Student: The target is a ribonuclease P protein component from a Nitrospirota bacterium: MTLTIPKKERIKKTYDYKRAYGEGRRYHGDYIILFALNNNLNYSRVGISVGKKIGGSVKRNRVKRLIREVVRHIWGGIGKERDLVLVVKREAVGIDLKLLWMDIEKVFKKAGLLIK

The starting design is an antibody Fv, numbered sequentially along each chain: VH: DVQLQESGPSLVKPSQTLSLTCSVTGDSRGFSFVSWIRKFPGNRLEYMGYVFIKGGSRYNPSLKSRISITRDTSKNQYYLDLNSVTTEDTATYYCANHNGEYWGQGTLVTVSA VL: DIVLTQSPATLSVTPGNSVSLSCRASQSVRSKLHWYQQKSHESPRLLIKYGSERVSGIPSRFSGSGSGTDFTLSINSVETEDFGMYFCQQLFTSNETFGGGTKLEIK

Structure prediction before any mutation:
Amino acid sequence: MTLTIPKKERIKKTYDYKRAYGEGRRYHGDYIILFALNNNLNYSRVGISVGKKIGGSVKRNRVKRLIREVVRHIWGGIGKERDLVLVVKREAVGIDLKLLWMDIEKVFKKAGLLIK
Amino acid sequence: DVQLQESGPSLVKPSQTLSLTCSVTGDSRGFSFVSWIRKFPGNRLEYMGYVFIKGGSRYNPSLKSRISITRDTSKNQYYLDLNSVTTEDTATYYCANHNGEYWGQGTLVTVSA
Amino acid sequence: DIVLTQSPATLSVTPGNSVSLSCRASQSVRSKLHWYQQKSHESPRLLIKYGSERVSGIPSRFSGSGSGTDFTLSINSVETEDFGMYFCQQLFTSNETFGGGTKLEIK
Repeated sequence: MTLTIPKKERIKKTYDYKRAYGEGRRYHGDYIILFALNNNLNYSRVGISVGKKIGGSVKRNRVKRLIREVVRHIWGGIGKERDLVLVVKREAVGIDLKLLWMDIEKVFKKAGLLIK
Repeated sequence: DVQLQESGPSLVKPSQTLSLTCSVTGDSRGFSFVSWIRKFPGNRLEYMGYVFIKGGSRYNPSLKSRISITRDTSKNQYYLDLNSVTTEDTATYYCANHNGEYWGQGTLVTVSA
Repeated sequence: DIVLTQSPATLSVTPGNSVSLSCRASQSVRSKLHWYQQKSHESPRLLIKYGSERVSGIPSRFSGSGSGTDFTLSINSVETEDFGMYFCQQLFTSNETFGGGTKLEIK
């Protein structure tokens, strides 16, 4: 059963992205960088950033869609009270979904975000 | 509290299609891929491929023209079809999740005339 | 394909002694290497993820080290339940591969 991420749990404001970049801890994977910042909410929020250096809009949208799919499936098991920004690395262009999935899981575990 | 179990025939004749089912029970909410792996006589393991729960598969290139891995979401079942088998396809077949934490018990399939 | 060469093929050990099992990759897999144990008539059991991360519930006598092309699984003070086959697996490429295995047997 797949859960959707509630609207309030999505990072939308540029200010919140910039706070995560500047004040958050960085965790590097092979395909993504995770910025994790404690917040004062009783829930976590997530944002996905795909820079123009990744390629044209088709490539960027494909990668963003793949990351949303991964995050949506693991979101229920994520620890609370963190603002999370996933920044896509150039190496993610053309990546296999399973390899991306495993990279995100590894990074989230390094950040102490997976409850199991 | 996740279990995988392989089922299907234990004997298949050459040139036929080998068809196996992986049934997943328990809490599978984080279960997103099912892989098939086989172990030949002599303890050599071969990764065969996977299917994603929303569809889409990727196969070992050595099997690409003969293999199909599919799923039925309503039954939480995952299927392996291997066409045109030979005696060299005799192996124990396993299904597993994407990170290798859960494996089925395995099912031996013998290909013999 | 990335070839994983495990050595030795067979390792005989008296319980209580320590051993090291080698897995060498034909090209760098960075840290994307897992170790499994498989006893007779059982499915593989995941021991170590990503070269060195012990899976929850795995005894502390098991440890993994290495990165790139050279990886080691160490078992300190082997116990009788540890005998069986050990496999490495690379997950660096989508065409994943396994090593040929090391059989750990009683001396």

How does it sit?

Tutor: Every structure and binding outcome here is a prediction from a computed interface, not a measurement. Heavy-chain F33 and F52 rest on the target's helical L97 and W101. Around them, heavy-chain K54 and R58 pair with target E69 and D96, while light-chain R30, E53 and E96 pair with target D30, K109 and K98.

Student: What about heavy-chain K54→N? The lysine forms a salt bridge with target E69 but lies near target R72.

Tutor: It scores below the parent, our best design so far. Asparagine hydrogen-bonds to E69, which probably cannot replace the charge attraction.

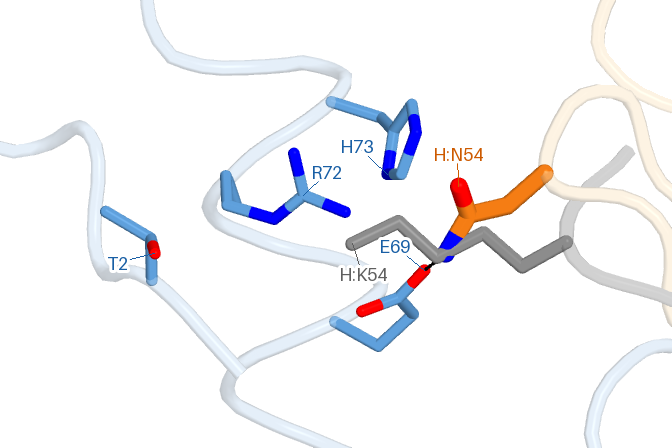
Heavy-chain K54→N near target E69 and R72, with the old side chain gray, the new orange and target residues blue. Each close-up shows one of several predicted models, with close polar atoms joined by dashes; a bond that most other predictions lack is treated as absent in the text.

Student: And heavy-chain H98→R + N99→D? H98 touches target K98 and hydrogen-bonds to E105; N99 grazes target M102 and E105.

Tutor: The predicted effect is strongly negative, with no reliable pose. Each new charge may meet a like one, but their effects cannot be separated.

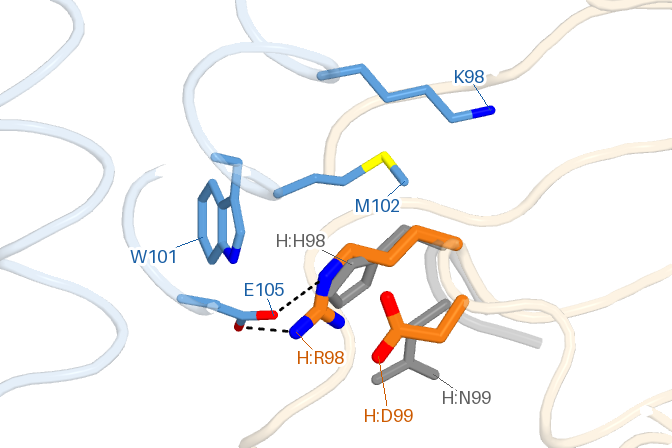
Heavy-chain H98→R + N99→D near target K98, M102 and E105.

Student: Light-chain F92 only brushes target Y31 and L99. What does F92→Y do?

Tutor: It is predicted to be harmless. Tyrosine stays equally peripheral, its hydroxyl apparently finding no partner.

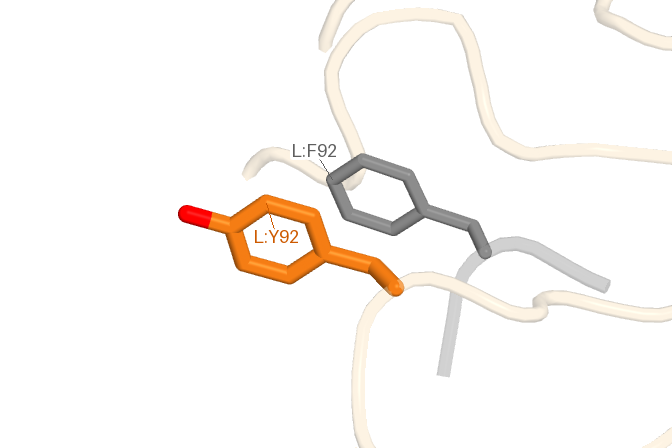
Light-chain F92→Y, with no target residue close enough to draw.

Student: Consider heavy-chain S35→A + light-chain R30→T. The serine skims target K98, and the arginine pairs with target D30.

Tutor: This candidate scores far below the parent and has no dependable pose. Threonine cannot keep the salt bridge, a plausible cause, though alanine may contribute.

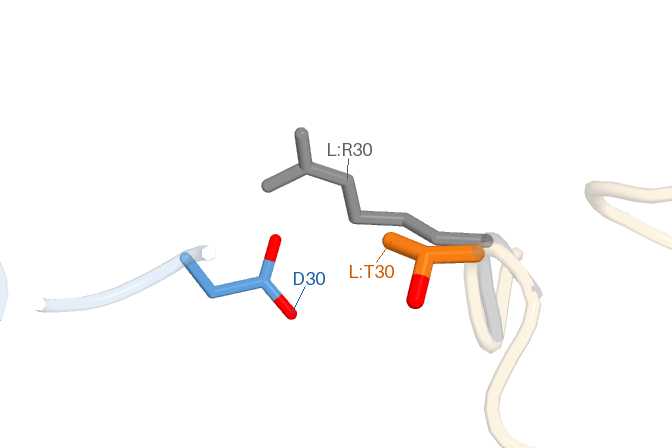
Light-chain R30→T near target D30, laid onto the parent's pose.

Student: What about light-chain R30→T + Y50→F? That tyrosine lies against target K106.

Tutor: It is predicted to bind much worse, again without a trustworthy pose. The shared R30→T is the suspect, although it never appears alone.

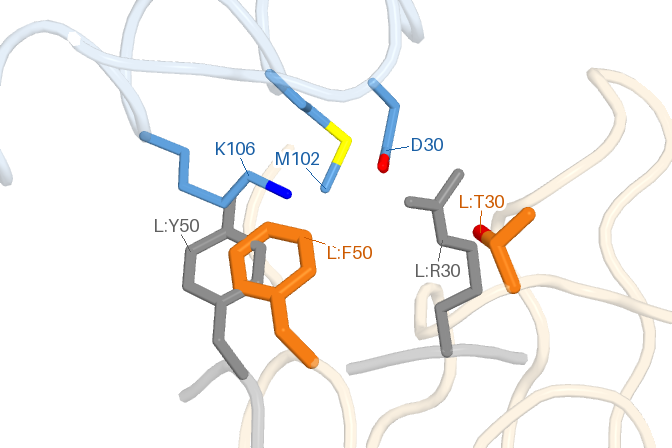
Light-chain R30→T + Y50→F near target D30, M102 and K106.

Student: Heavy-chain G56 has no steady contact. How does G56→R fare?

Tutor: It scores above the parent and is carried forward. Arginine reaches target L97, and that packing seems to outweigh the nearby positive charge of target R62.

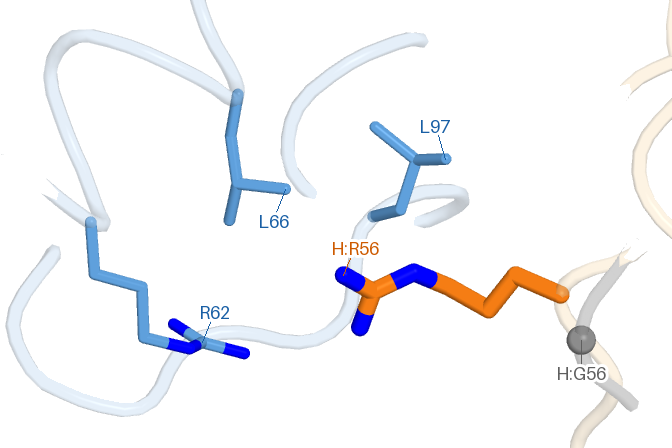
Heavy-chain G56→R near target R62, L66 and L97.

Student: Next is heavy-chain S32→H + F52→V. S32 touches target W101; F52 now covers H73, L97 and W101.

Tutor: The predicted effect is negative. Histidine adds target H73 and I74, but valine and heavy-chain F33 both lose L97. Heavy-chain R56 also takes over target E69 from K54. Losing the ring may loosen the hydrophobic center.

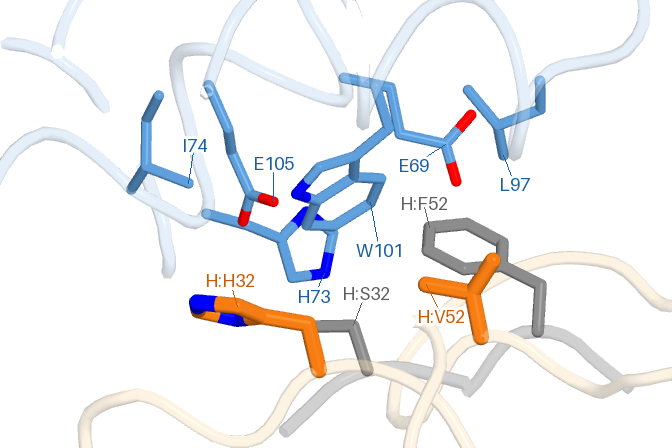
Heavy-chain S32→H + F52→V near target H73, I74, L97 and W101.

Student: And heavy-chain F52→S + K54→R, changing that ring and the lysine paired with target E69?

Tutor: This is predicted to be very harmful. Serine hardly reaches target E69 and L97, while arginine touches E69 without a salt bridge and sits near R72. Lost aromatic packing is again a likely factor.

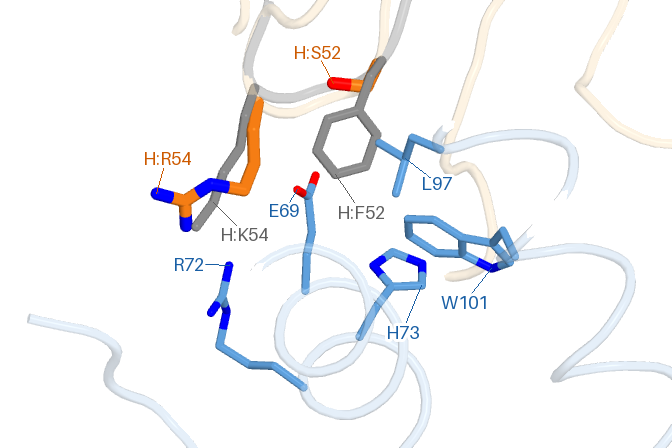
Heavy-chain F52→S + K54→R near target E69, R72, L97 and W101.

Student: What of heavy-chain F33→R + Y50→I? F33 contacts target L97, K98 and W101; Y50 touches K98 and hydrogen-bonds to D96.

Tutor: It scores far below the parent, and no convincing pose emerges. Two rings and a hydroxyl disappear, and a charge enters a largely hydrophobic patch, so either substitution could be responsible.

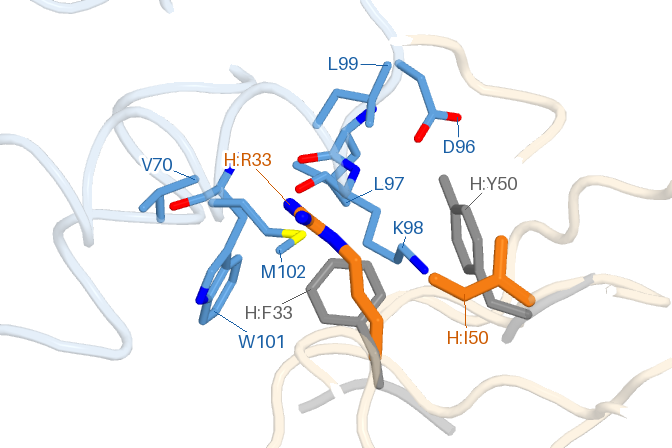
Heavy-chain F33→R + Y50→I near target D96, L97, K98 and W101, laid onto the parent's pose.

Student: Take heavy-chain I53→Y + light-chain S31→D. The old residues just graze target H73 and K106, respectively.

Tutor: The pair is predicted to bind better and becomes the parent. Tyrosine packs against H73 and hydrogen-bonds to it; aspartate forms a salt bridge with K106, despite nearby target D30. Either firmer contact could explain the gain.

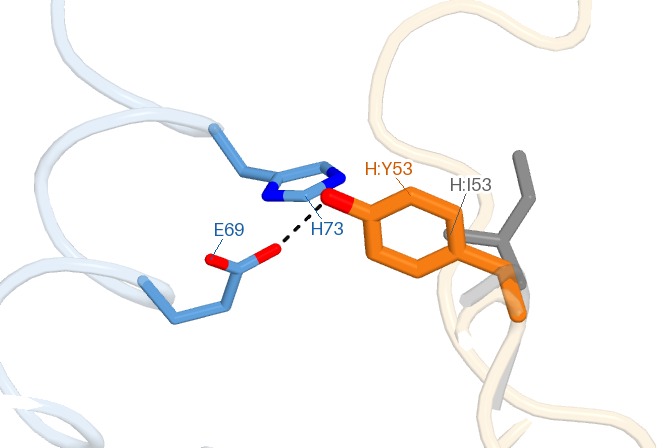
Heavy-chain I53→Y near target E69 and H73.

Student: Does heavy-chain S28→T matter? The serine makes no lasting contact.

Tutor: It scores level with the parent, which stays. Threonine makes none either. Target H73 gains a hydrogen bond to the heavy-chain G30 backbone and loses the one to Y53, perhaps an even trade.

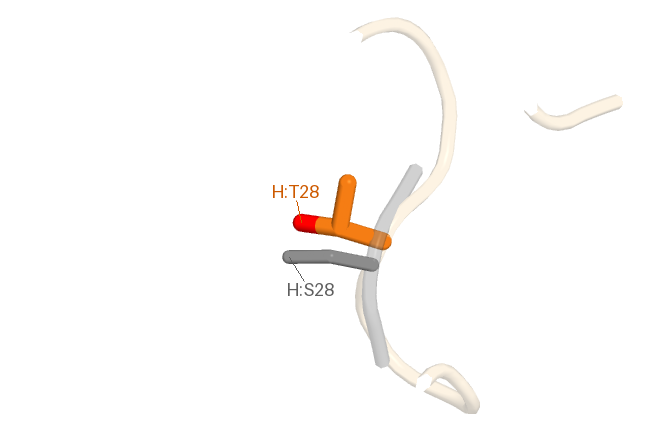
Heavy-chain S28→T, with no target residue close enough to draw.

Student: What about light-chain E53→T + S94→A? E53 pairs with target K109, and S94 touches target D96.

Tutor: The predicted effect is neutral. Alanine still touches D96, while threonine gives up the salt bridge, which apparently adds little.

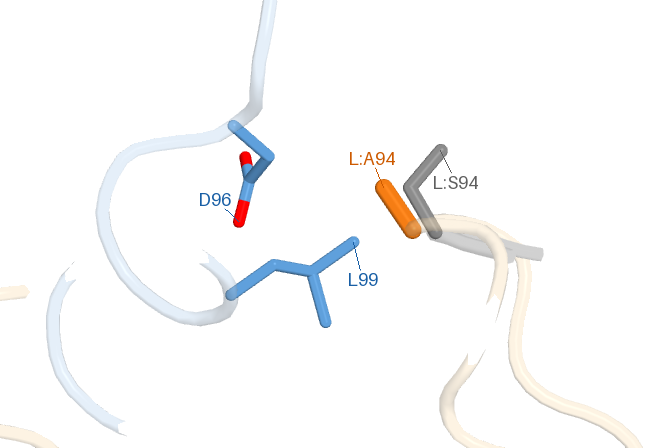
Light-chain S94→A near target D96 and L99.

Student: And light-chain S94→A alone, beside target D96?

Tutor: It is predicted to be harmless, though not adopted. The contact persists, so the hydroxyl seems unnecessary, and E53→T was probably neutral too.

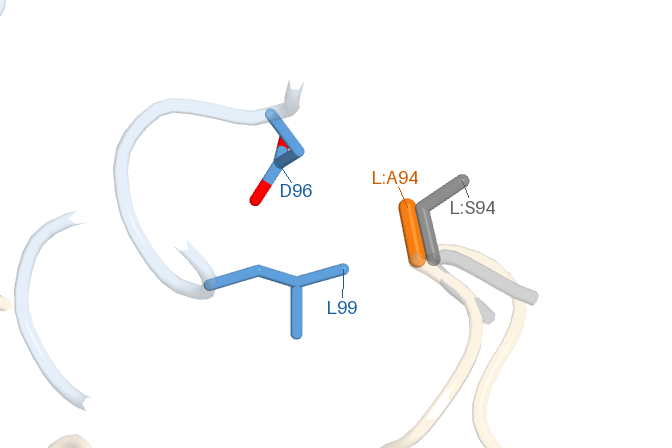
Light-chain S94→A on its own near target D96 and L99.

Student: How about heavy-chain S32→Y, where serine touches target W101?

Tutor: It scores about the same as the parent. Tyrosine adds target H73, but heavy-chain K54 packs less against target E69, possibly offsetting that.

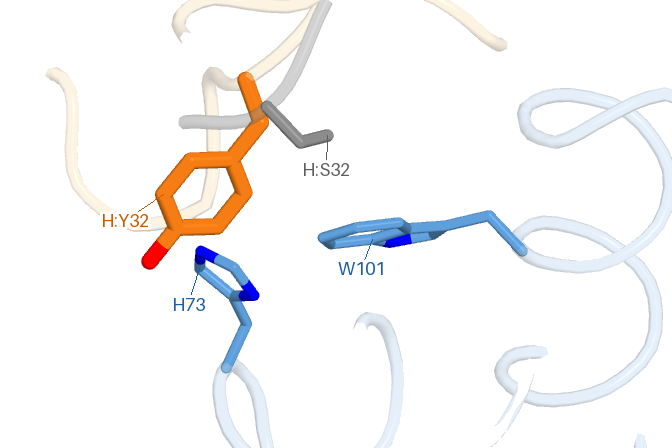
Heavy-chain S32→Y near target H73 and W101.

Student: Consider heavy-chain S32→P + light-chain K32→N. The serine touches target W101; the lysine pairs with target D30 and D103 but sits near K106.

Tutor: The predicted effect is positive, making this the parent. Proline packs against target H73 and W101, although heavy-chain Y53 leaves H73. Asparagine hydrogen-bonds to D30 and K106. Relieved repulsion or a stiffer loop might help, but neither substitution is isolated.

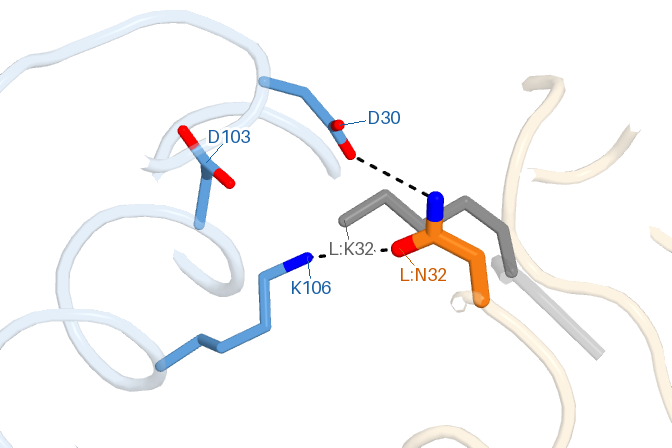
Light-chain K32→N near target D30, D103 and K106.

Student: What about heavy-chain F31→V + K54→R? F31 has no steady contact, and K54 pairs with target E69.

Tutor: It is predicted to bind about as well, so the parent stays. Valine remains out of contact; arginine keeps the salt bridge and hydrogen-bonds to target T2. That tolerance points toward F52→S in the earlier pair, though the parent differed.

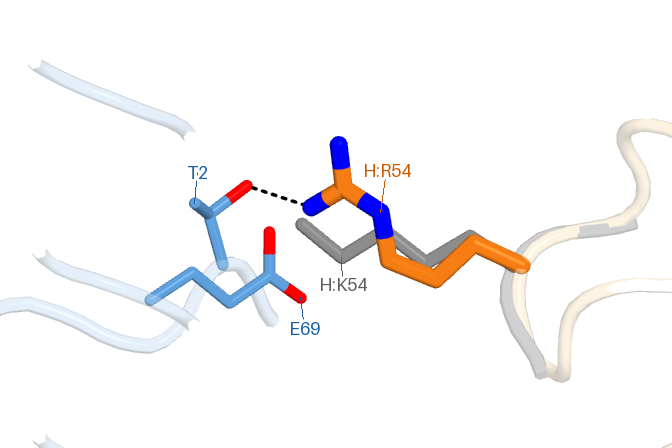
Heavy-chain K54→R near target T2 and E69.

Student: And heavy-chain F33→Y + light-chain R30→S? F33 contacts target L97, K98 and W101, while R30 pairs with target D30.

Tutor: It scores far below the parent. Tyrosine keeps only K98, and serine offers D30 just a hydrogen bond. The hydroxyl may fit the hydrophobic patch poorly, and the lost charge may also cost.

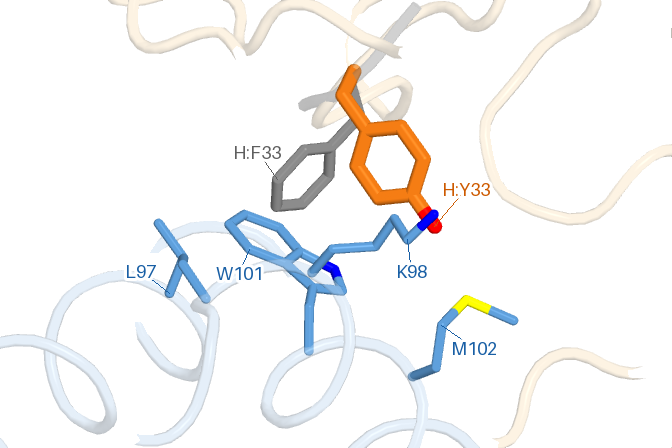
Heavy-chain F33→Y near target L97, K98, W101 and M102.

Student: Which design is best overall?

Tutor: It carries heavy-chain S32→P + I53→Y + G56→R and light-chain S31→D + K32→N. It is predicted to bind far better than the start, with a confidently modelled interface: VH: DVQLQESGPSLVKPSQTLSLTCSVTGDSRGFPFVSWIRKFPGNRLEYMGYVFYKGRSRYNPSLKSRISITRDTSKNQYYLDLNSVTTEDTATYYCANHNGEYWGQGTLVTVSA VL: DIVLTQSPATLSVTPGNSVSLSCRASQSVRDNLHWYQQKSHESPRLLIKYGSERVSGIPSRFSGSGSGTDFTLSINSVETEDFGMYFCQQLFTSNETFGGGTKLEIK

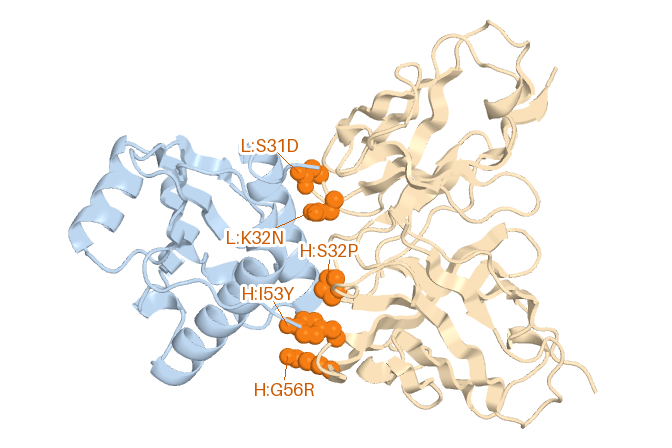
The final complex, with the target pale blue, the binder pale orange and side chains differing from the start as orange spheres.

Student: So what does this target want?

Tutor: The predictions favor phenylalanines at heavy-chain 33 and 52 over target L97 and W101. Target K98 stays surrounded by heavy-chain Y47, Y50 and H98 and light-chain E96. They also favor a positive heavy-chain 54 facing target E69, and probably arginine at light-chain 30 facing target D30.

At the edges, they prefer light-chain D31 and N32 beside target K106, heavy-chain P32 against target H73 and W101, and heavy-chain Y53, which ends up hydrogen-bonded to target E69. Those gains come in pairs. Only heavy-chain R56 helps by itself, though its target L97 contact is not steady in the final model.

The predictions argue against shrinking the central rings or making them polar, neutralizing heavy-chain 54 or light-chain 30, and charging heavy-chain 98 and 99 together. Apart from position 54, those warnings rest on combined substitutions.